# Minibinder variants against a phage XkdN-like protein

The target is a phage XkdN-like protein from bacteria.

Target sequence: MALLTREDILNYNDIKTEIVPVPEWGGEVKVKGLTAGERDKWEASLYSTKRHGNSFEIVSNRDNLRAKFIAVSVVDDKGKLLFTSGDIEALAKKSAAPVDRIFSVAQRLSGMSDNDVEELEKNLNGDQKDISITV

Starting binder sequence: NDADENLTPEELRKLRQIVEELKEEVRKLYREAKKPRHRRAARRVIRVAERAARKRSRKLLARALKMFVRLMTAMAQ

The predicted pose of the binder on its target:
Amino acid sequence: MALLTREDILNYNDIKTEIVPVPEWGGEVKVKGLTAGERDKWEASLYSTKRHGNSFEIVSNRDNLRAKFIAVSVVDDKGKLLFTSGDIEALAKKSAAPVDRIFSVAQRLSGMSDNDVEELEKNLNGDQKDISITV
Amino acid sequence: NDADENLTPEELRKLRQIVEELKEEVRKLYREAKKPRHRRAARRVIRVAERAARKRSRKLLARALKMFVRLMTAMAQ
């Protein structure tokens, strides 16, 4: 298999979409996977560090996590985001079942899975490789 | 370089503080977890965070933080 060129990579739109039925709302929605940059930004929003006196605190920010993800993954027929950040609170008040269904599809299209934590740990072989080089 | 041997004493104290705070947040997720696989994932995050402190490695700490974020996402299912 030949190495891809810069143009091969940059000219190919690899973002997938999928139509998700939402009979509870009387229709369907179109869901896209996140780009790498969108995923990085969304993940960065899930925690913050906070100085507290002479120490640090890590603060999880999981409020409306599913609604936040939907707001960056549900698109119209032209691929434009259907929602803005101002819609997140309203989305968070919708029934959990259709929200979970949309969220699950968005995660799959974005390459996110329950196995991500295990996969990241498995890739610590680079750490062991560094140690081996120095010995 | 997974081992950051150039850390100043202050940077090392900060790294260790962050590791302990991360472990505490992950323990909260462990207590919330309803699925055995999420509890196992929480233990894995703690393991990598502890390794970051032992190895004085900012790269390993960054890896543990990424694993922590992925665990929060998985638990939102």
């Amino acid at each position: 298999m030949a190495l891809l060129t810069r143009e091969d990579i940059l000219n190919y739109n690899d973002i997938k979409t999928e139509i998700v039925p939402v009979p509870e709302w009387g229709g369907e929605v179109k869901v896209k996977g996140l780009t790498a940059g969108e995923r990085d930004k969304w993940e960065a929003s899930l925690y913050s560090t906070k100085r507290h006196g002479n120490s640090f605190e890590i603060v999880s920010n999981r409020d409306n996590l599913r609604a936040k993800f939907i707001a960056v993954s549900v698109v119209d027929d032209k691929g434009k985001l259907l929602f803005t950040s101002g819609d997140i609170e309203a989305l968070a008040k919708k029934s959990a079942a259709p929200v979970d269904r949309i969220f699950s599809v968005a995660q799959r299209l974005s390459g996110m899975s329950d196995n991500d934590v295990e996969e990241l740990e498995k890739n610590l072989n680079g750490d062991q490789k560094d140690i081996s080089i120095t010995v | 370089n997974d081992a950051d041997e150039n850390l100043t004493p202050e940077e090392l104290r900060k790294l260790r503080q962050i590791v302990e705070e991360l472990k505490e947040e992950v323990r909260k997720l462990y207590r919330e977890a309803k699925k055995p696989r999420h509890r196992r994932a929480a233990r894995r995050v703690i393991r990598v965070a502890e390794r970051a402190a032992r190895k004085r490695s900012r790269k390993l700490l960054a890896r543990a933080l990424k694993m922590f974020v992925r665990l929060m996402t998985a638990m939102a299912q």

All structures and binding outcomes here come from computational prediction, not from measurement.

## Variant 1

What happens to binding when the binder changes asparagine 1 to histidine, alanine 41 to valine and valine 69 to leucine?

Result: Predicted binding is impaired, so the start remains the running best. There, binder Ala41 rests against target Val117, and binder Val69 against target Glu43 and Tyr47, while binder Asn1 makes no lasting contact. The variant cannot be placed reliably on the target. Extra bulk at 41 or 69 may crowd the interface.

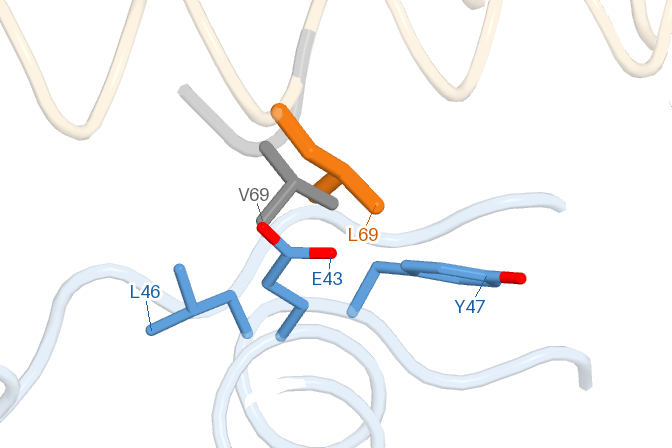
Valine 69 to leucine, with the old side chain gray, the new one orange, and target Glu43, Leu46 and Tyr47 blue. Throughout, dashed lines are the polar contacts of just the one model drawn; the text goes by what most predictions agree on, which may be fewer bonds.

## Variant 2

What is the verdict on arginine 63 to leucine with methionine 72 to serine?

Result: Strongly detrimental, by prediction. In the binder's third helix, Arg63 lies against target Leu120 and Leu124 and hydrogen bonds to the former's backbone, while Met72 meets target Leu46 and Arg62. No dependable complex emerges for the variant. Leucine's side chain cannot hydrogen bond and serine lacks methionine's reach, so either could be responsible.

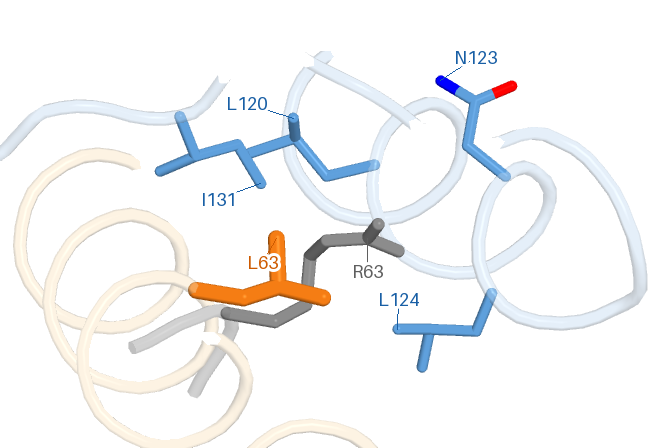
Arginine 63 to leucine, with target Leu120, Asn123, Leu124 and Ile131.

## Variant 3

Good or bad for binding: leucine 29 to tyrosine with methionine 72 to alanine?

Result: Very bad for predicted binding. Binder Leu29 only grazes target Arg62, whereas binder Met72 sits against target Leu46 and Arg62. The variant's placement is uncertain. A second setback with a short residue at 72 suggests that length matters there, although the bulky tyrosine could also contribute.

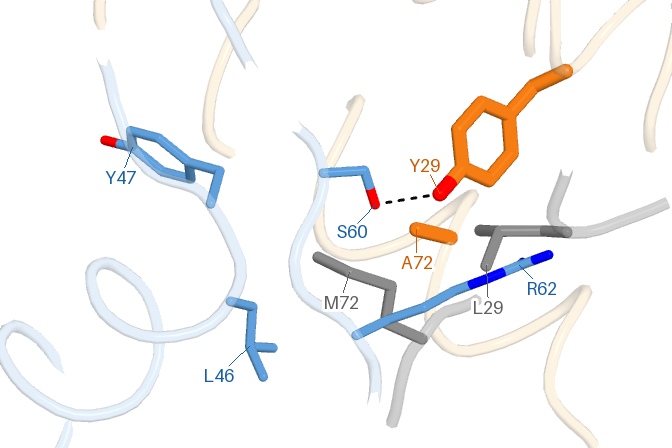
Methionine 72 to alanine and leucine 29 to tyrosine, with target Leu46, Tyr47, Ser60 and Arg62.

## Variant 4

Is a variant with arginine 44 to histidine, arginine 70 to tyrosine and leucine 71 to proline better than, worse than or the same as the running best?

Result: Far worse, as modelled. Binder Arg44 forms a salt bridge with target Glu121, and binder Arg70 with target Glu43 and Asp116. Neither replacement offers a dependable positive charge. Binder Leu71 hardly reaches target Val117, but proline there could distort the third helix. With no trustworthy model of the complex, these causes remain conjecture.

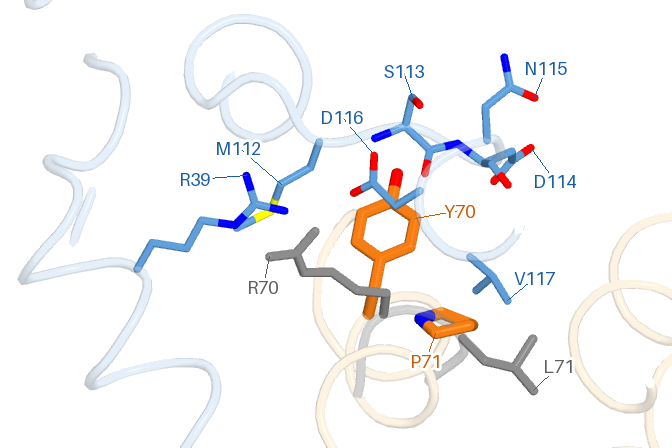
Arginine 70 to tyrosine and leucine 71 to proline, laid onto the earlier design's pose near target Arg39, Asp116 and Val117.

## Variant 5

True or false: isoleucine 18 to leucine with glutamate 21 to serine makes a weaker binder.

Result: False; predicted binding is far stronger, and this becomes the running best. Both positions lie in the binder's first helix, facing a target strand. Binder Ile18 touches only target Phe56, but leucine also reaches target Glu57 and Ile58. Binder Ser21 gives up glutamate's contact with target Phe56, stays against target Glu57 and Ile58, and hydrogen bonds to the latter's backbone.

Binder Gln17 also gains a bond to the backbone of target Phe56. Removing a long acidic side chain beside target Glu57 plausibly lets the helix settle against the strand, though the two mutations share the credit.

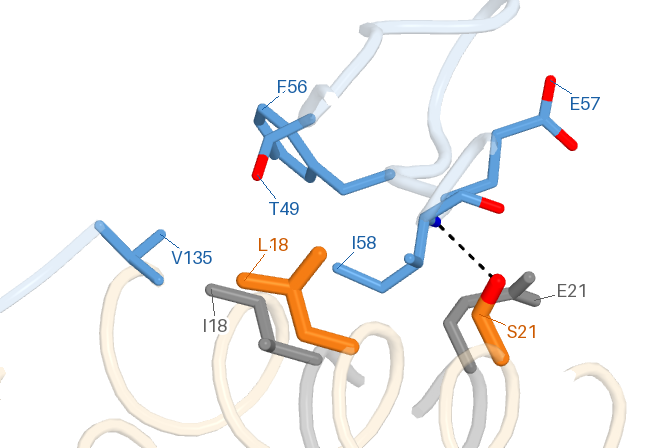
Glutamate 21 to serine and isoleucine 18 to leucine, with target Thr49, Phe56, Glu57 and Ile58.

## Variant 6

How does a variant with asparagine 1 to aspartate, alanine 3 to serine and aspartate 4 to phenylalanine bind, compared with the running best?

Result: It is predicted to bind about equally well and is not kept. These residues belong to the binder's opening loop and make no persistent target contact before or after, which probably explains the indifference.

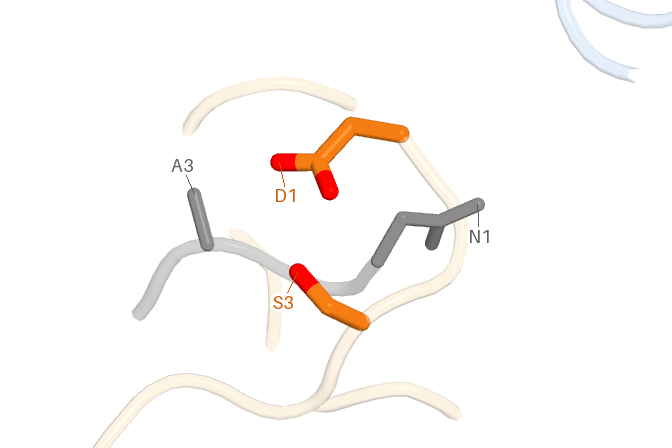
Asparagine 1 to aspartate and alanine 3 to serine, with the old binder laid onto the new pose and no target residue near enough to draw.

## Variant 7

What do arginine 70 to lysine and alanine 74 to isoleucine do to binding?

Result: They impair computed binding and are dropped. Binder Lys70 still touches target Asp116 but loses arginine's salt bridges to target Glu43 and Asp116 and its contact with target Leu120. Binder Ile74 reaches target Val117, where alanine only skims target Asp114, and binder Arg63 lets go of target Leu120. Charge alone may not replace arginine's broad, branched tip, or isoleucine may displace the helix.

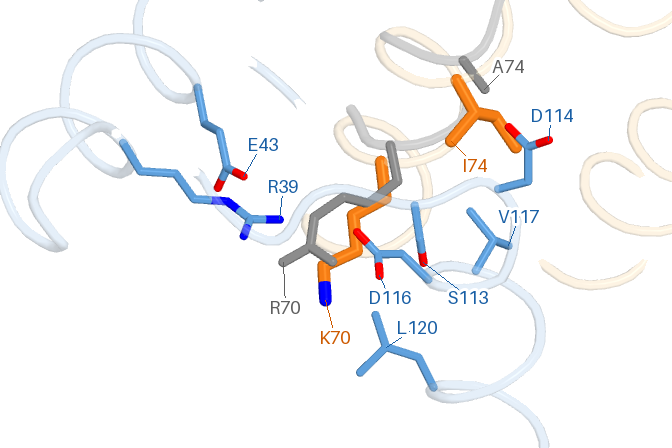
Arginine 70 to lysine and alanine 74 to isoleucine, with target Glu43, Asp114, Asp116, Val117 and Leu120.

## Variant 8

What is the verdict on serine 21 to histidine with lysine 59 to alanine?

Result: Highly detrimental in the prediction. Binder His21 keeps contact with target Glu57 but loses both the packing and the backbone hydrogen bond with target Ile58, which binder Leu65 also leaves. Binder position 59 has no stable target contact either way, so the likelier cause is a ring too large to fit beside the strand.

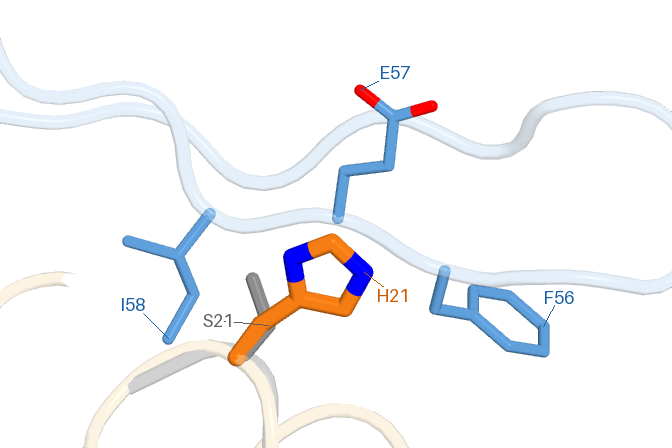
Serine 21 to histidine, with target Phe56, Glu57 and Ile58.

## Variant 9

Good or bad for binding: glutamate 32 to tyrosine with arginine 44 to phenylalanine?

Result: Bad, as predicted by the model. Binder Tyr32 merely brushes target Arg62, where glutamate forms a salt bridge. Binder Phe44 lies against target Glu121 and Leu124 but cannot pair with that glutamate as arginine does, and binder Arg47 loses its bridge there too. New contacts elsewhere apparently fail to repay the lost charge pairs.

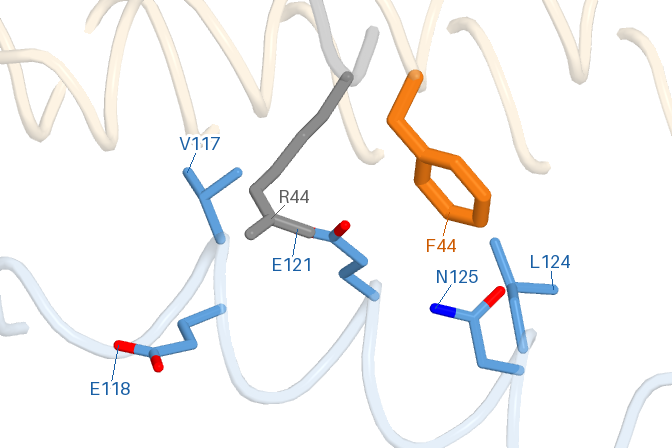
Arginine 44 to phenylalanine, with target Glu118, Glu121 and Leu124.

## Variant 10

Is binding better, worse or the same with leucine 29 to arginine and leucine 61 to valine?

Result: Predicted binding is far worse. Binder Arg29 touches target Arg62, as leucine does, and adds a hydrogen bond to target Ser60, but brings two positive charges together. Further along the first helix, binder Gln17 and Leu18 lose contacts with target Phe56. Repulsion may be unseating that helix; binder position 61 stays clear of the target in both forms.

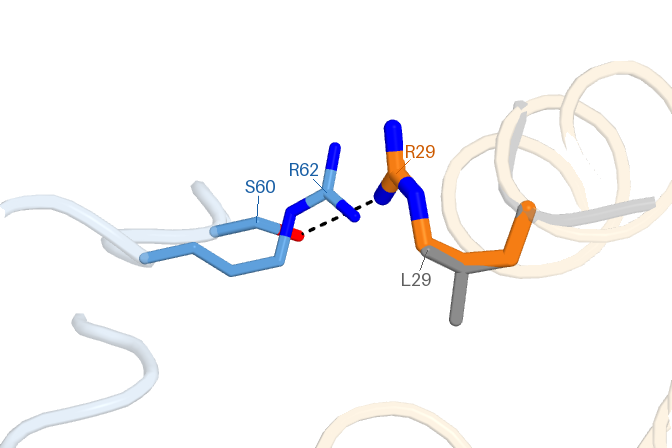
Leucine 29 to arginine, with target Ser60 and Arg62.

## Variant 11

True or false: combining arginine 37 to alanine, valine 69 to serine and alanine 76 to leucine weakens binding.

Result: False; modelled binding strengthens, and all three mutations join Leu18 and Ser21 in the running best. Binder Ser69 stays against target Glu43 and Leu46, trading contact with target Tyr47 for a hydrogen bond to the Glu43 backbone. Binder Leu76, like alanine, meets target Leu65 and Phe103, and its backbone now bonds to target Arg66.

Binder Ala37 gives up a salt bridge to target Asp114, but binder Lys35 and His38 engage that residue instead. The rearranged polar contacts may explain the gain, which cannot be assigned to one mutation.

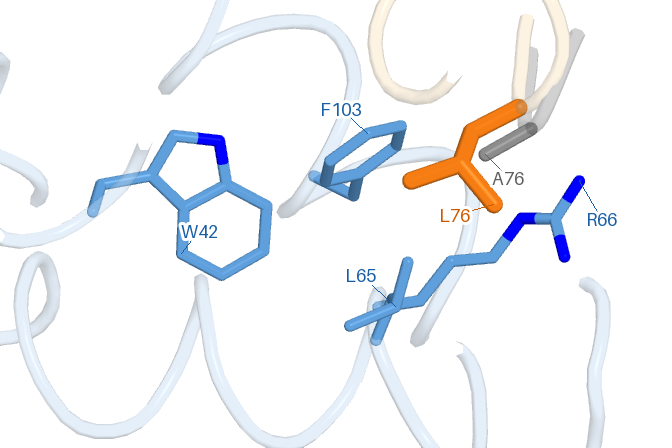
Alanine 76 to leucine, with target Trp42, Leu65, Arg66 and Phe103.

## Variant 12

How does binding compare with the running best after serine 69 to alanine, methionine 72 to glutamine and leucine 76 to alanine?

Result: It is expected to be about the same, so the running best stands. Binder Ala69 loses serine's hydrogen bond but touches target Tyr47. Binder Gln72 preserves methionine's packing against target Leu46 and Arg62, adding hydrogen bonds to the Leu46 backbone and target Ser60. Binder Ala76 retains leucine's partners. Unless opposing effects cancel, 72 seems to need length more than hydrophobicity, and 76 needs little bulk.

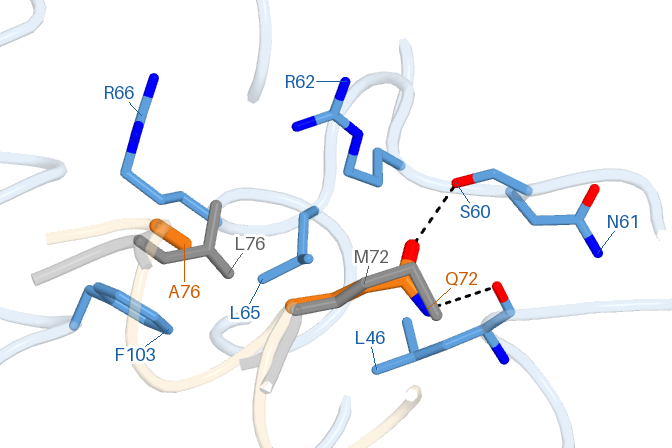
Methionine 72 to glutamine and leucine 76 to alanine, with target Leu46, Ser60, Arg62, Leu65 and Phe103.

## Variant 13

What do glutamine 17 to alanine and leucine 76 to aspartate do to binding?

Result: They severely impair predicted binding. Binder Asp76 abandons target Leu65, Phe103 and Arg66, probably because a charge is costly to bury against a hydrophobic patch. Binder Gln17 touches target Ser55 and bonds to the backbone of target Phe56, whereas alanine ends up against target Glu43, Ala44 and Tyr47 as the whole binder shifts. Losing either anchor could cause the move.

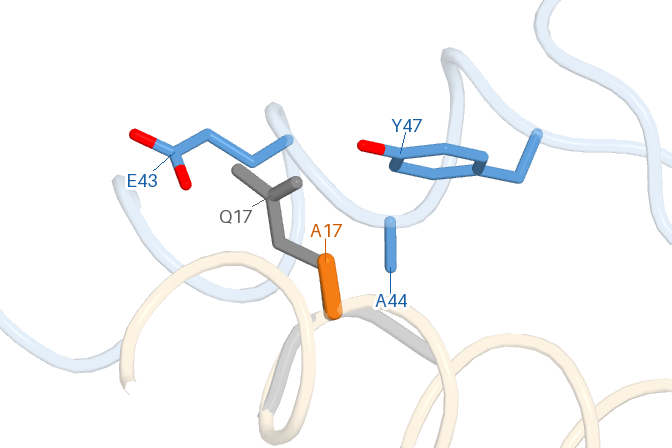
Glutamine 17 to alanine, with the old binder laid onto the new pose beside target Glu43, Ala44 and Tyr47.

## Variant 14

Good or bad for binding: arginine 47 to histidine, threonine 73 to isoleucine and glutamine 77 to alanine?

Result: Bad for computed binding. Each mutation removes a polar link: binder Arg47's salt bridge to target Glu121, binder Thr73's hydrogen bond to target Trp42, and binder Gln77's to target Gln107. Binder His47 and Ala77 offer little in return. Binder Ile73 nestles among target Trp42, Glu43, Leu46 and Met112, but that added packing seems insufficient.

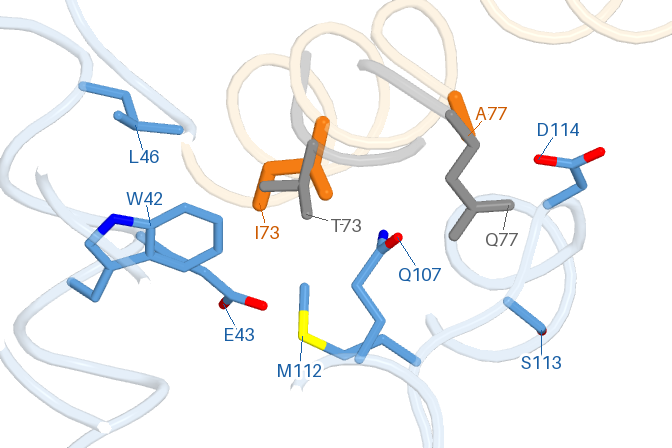
Threonine 73 to isoleucine and glutamine 77 to alanine, with target Trp42, Glu43, Leu46, Gln107 and Met112.

## Variant 15

Does serine 21 to tyrosine with alanine 41 to methionine leave binding better, worse or the same?

Result: Far worse, by prediction. Binder Tyr21 hydrogen bonds to target Glu57 but lacks serine's bond to the backbone of target Ile58, and binder Glu25 and Leu65 both lose contact with that isoleucine. Binder Met41 keeps alanine's contact with target Val117 and adds target Asp114. As with histidine, a ring at 21 may wedge helix and strand apart, though bulk at 41 could hurt too.

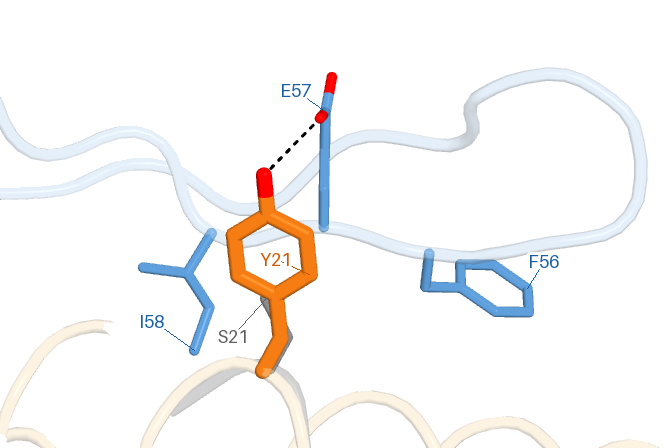
Serine 21 to tyrosine, with target Phe56, Glu57 and Ile58.

## Variant 16

True or false: glutamine 17 to glutamate, arginine 51 to glutamate and leucine 76 to alanine together make a weaker binder.

Result: False; predicted binding barely shifts, and the running best is unchanged. Binder Glu17 is modelled with glutamine's contacts to target Ser55 and Phe56. Binder Glu51 loses a hydrogen bond to target Gln128, and binder Ala76 loses one to target Arg66 while staying against target Leu65 and Phe103. Both bonds appear dispensable, although new packing elsewhere may compensate.

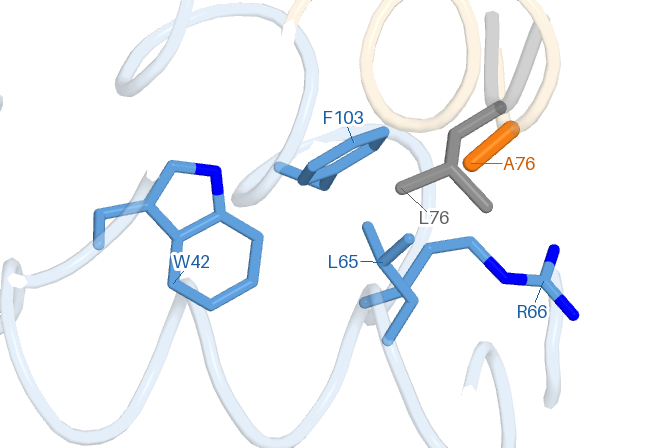
Leucine 76 to alanine, with target Trp42, Leu65, Arg66 and Phe103.

## Variant 17

How does a variant with aspartate 2 to glutamate and glutamate 25 to glutamine bind, relative to the running best?

Result: It binds much the same in the model and is not kept. Binder position 2 engages the target in neither form. Binder Gln25 retains glutamate's packing against target Ile58 and adds a hydrogen bond to its backbone. The contacts do not explain why this brings no gain.

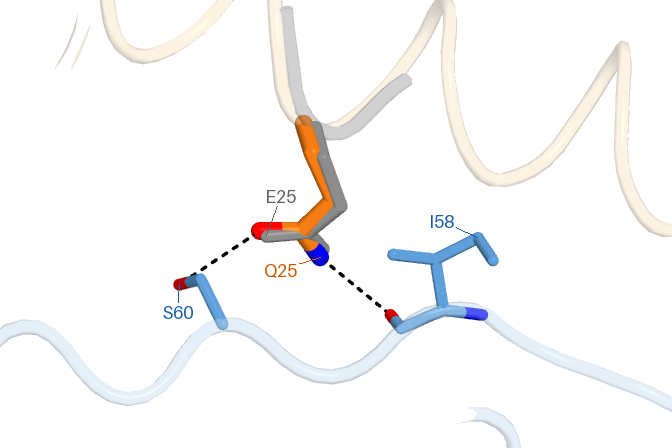
Glutamate 25 to glutamine, with target Ile58 and Ser60.

## Variant 18

What do glutamine 17 to glutamate and lysine 35 to arginine do to binding?

Result: They leave predicted binding essentially unchanged and are not carried forward. Binder Glu17 again preserves the contacts with target Ser55 and Phe56. In a binder loop, Arg35 forms the same salt bridge to target Asp114 as lysine, suggesting that either positive side chain serves.

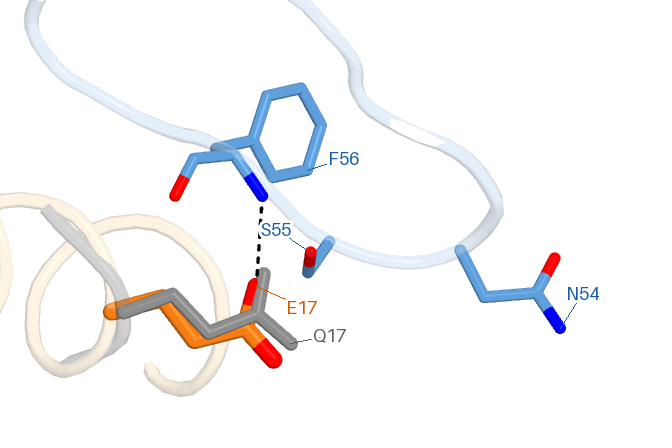
Glutamine 17 to glutamate, with target Asn54, Ser55 and Phe56.

## What this target wants

The overall best is variant 11, predicted to bind far better than the start. It carries isoleucine 18 to leucine, glutamate 21 to serine, arginine 37 to alanine, valine 69 to serine and alanine 76 to leucine.

Final binder sequence: NDADENLTPEELRKLRQLVESLKEEVRKLYREAKKPAHRRAARRVIRVAERAARKRSRKLLARALKMFSRLMTAMLQ

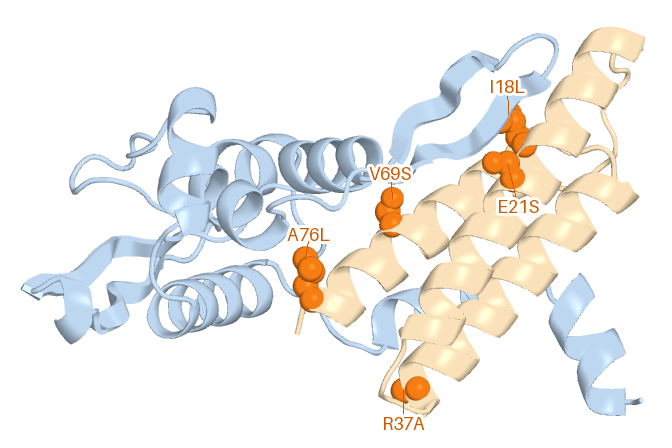
The whole final complex, with the target pale blue, the binder pale orange and side chains that differ from the start as orange spheres.

Because every variant combines mutations, preferences at single positions are inferences. Along the target strand from Phe56 to Ile58, the predictions favor a binder with leucine at 18, a small hydrogen-bonding serine at 21, and glutamine or glutamate at 17. Beside target Arg62, they favor an uncharged binder Leu29 and an acidic Glu32.

The target's acidic residues call for positive partners: binder Arg44 and Arg47 for target Glu121, binder Arg70 for target Glu43, and lysine or arginine at binder position 35 for target Asp114. Elsewhere in the binder's third helix and tail, the predictions favor serine or alanine at 69, a long methionine or glutamine at 72, nonpolar leucine or alanine at 76, and keeping the hydrogen bonds of Arg63, Thr73 and Gln77.

They disfavor binders with rings at 21, positive charge at 29, short side chains at 72, aspartate at 76, proline within the third helix, or aromatic residues in place of salt bridges.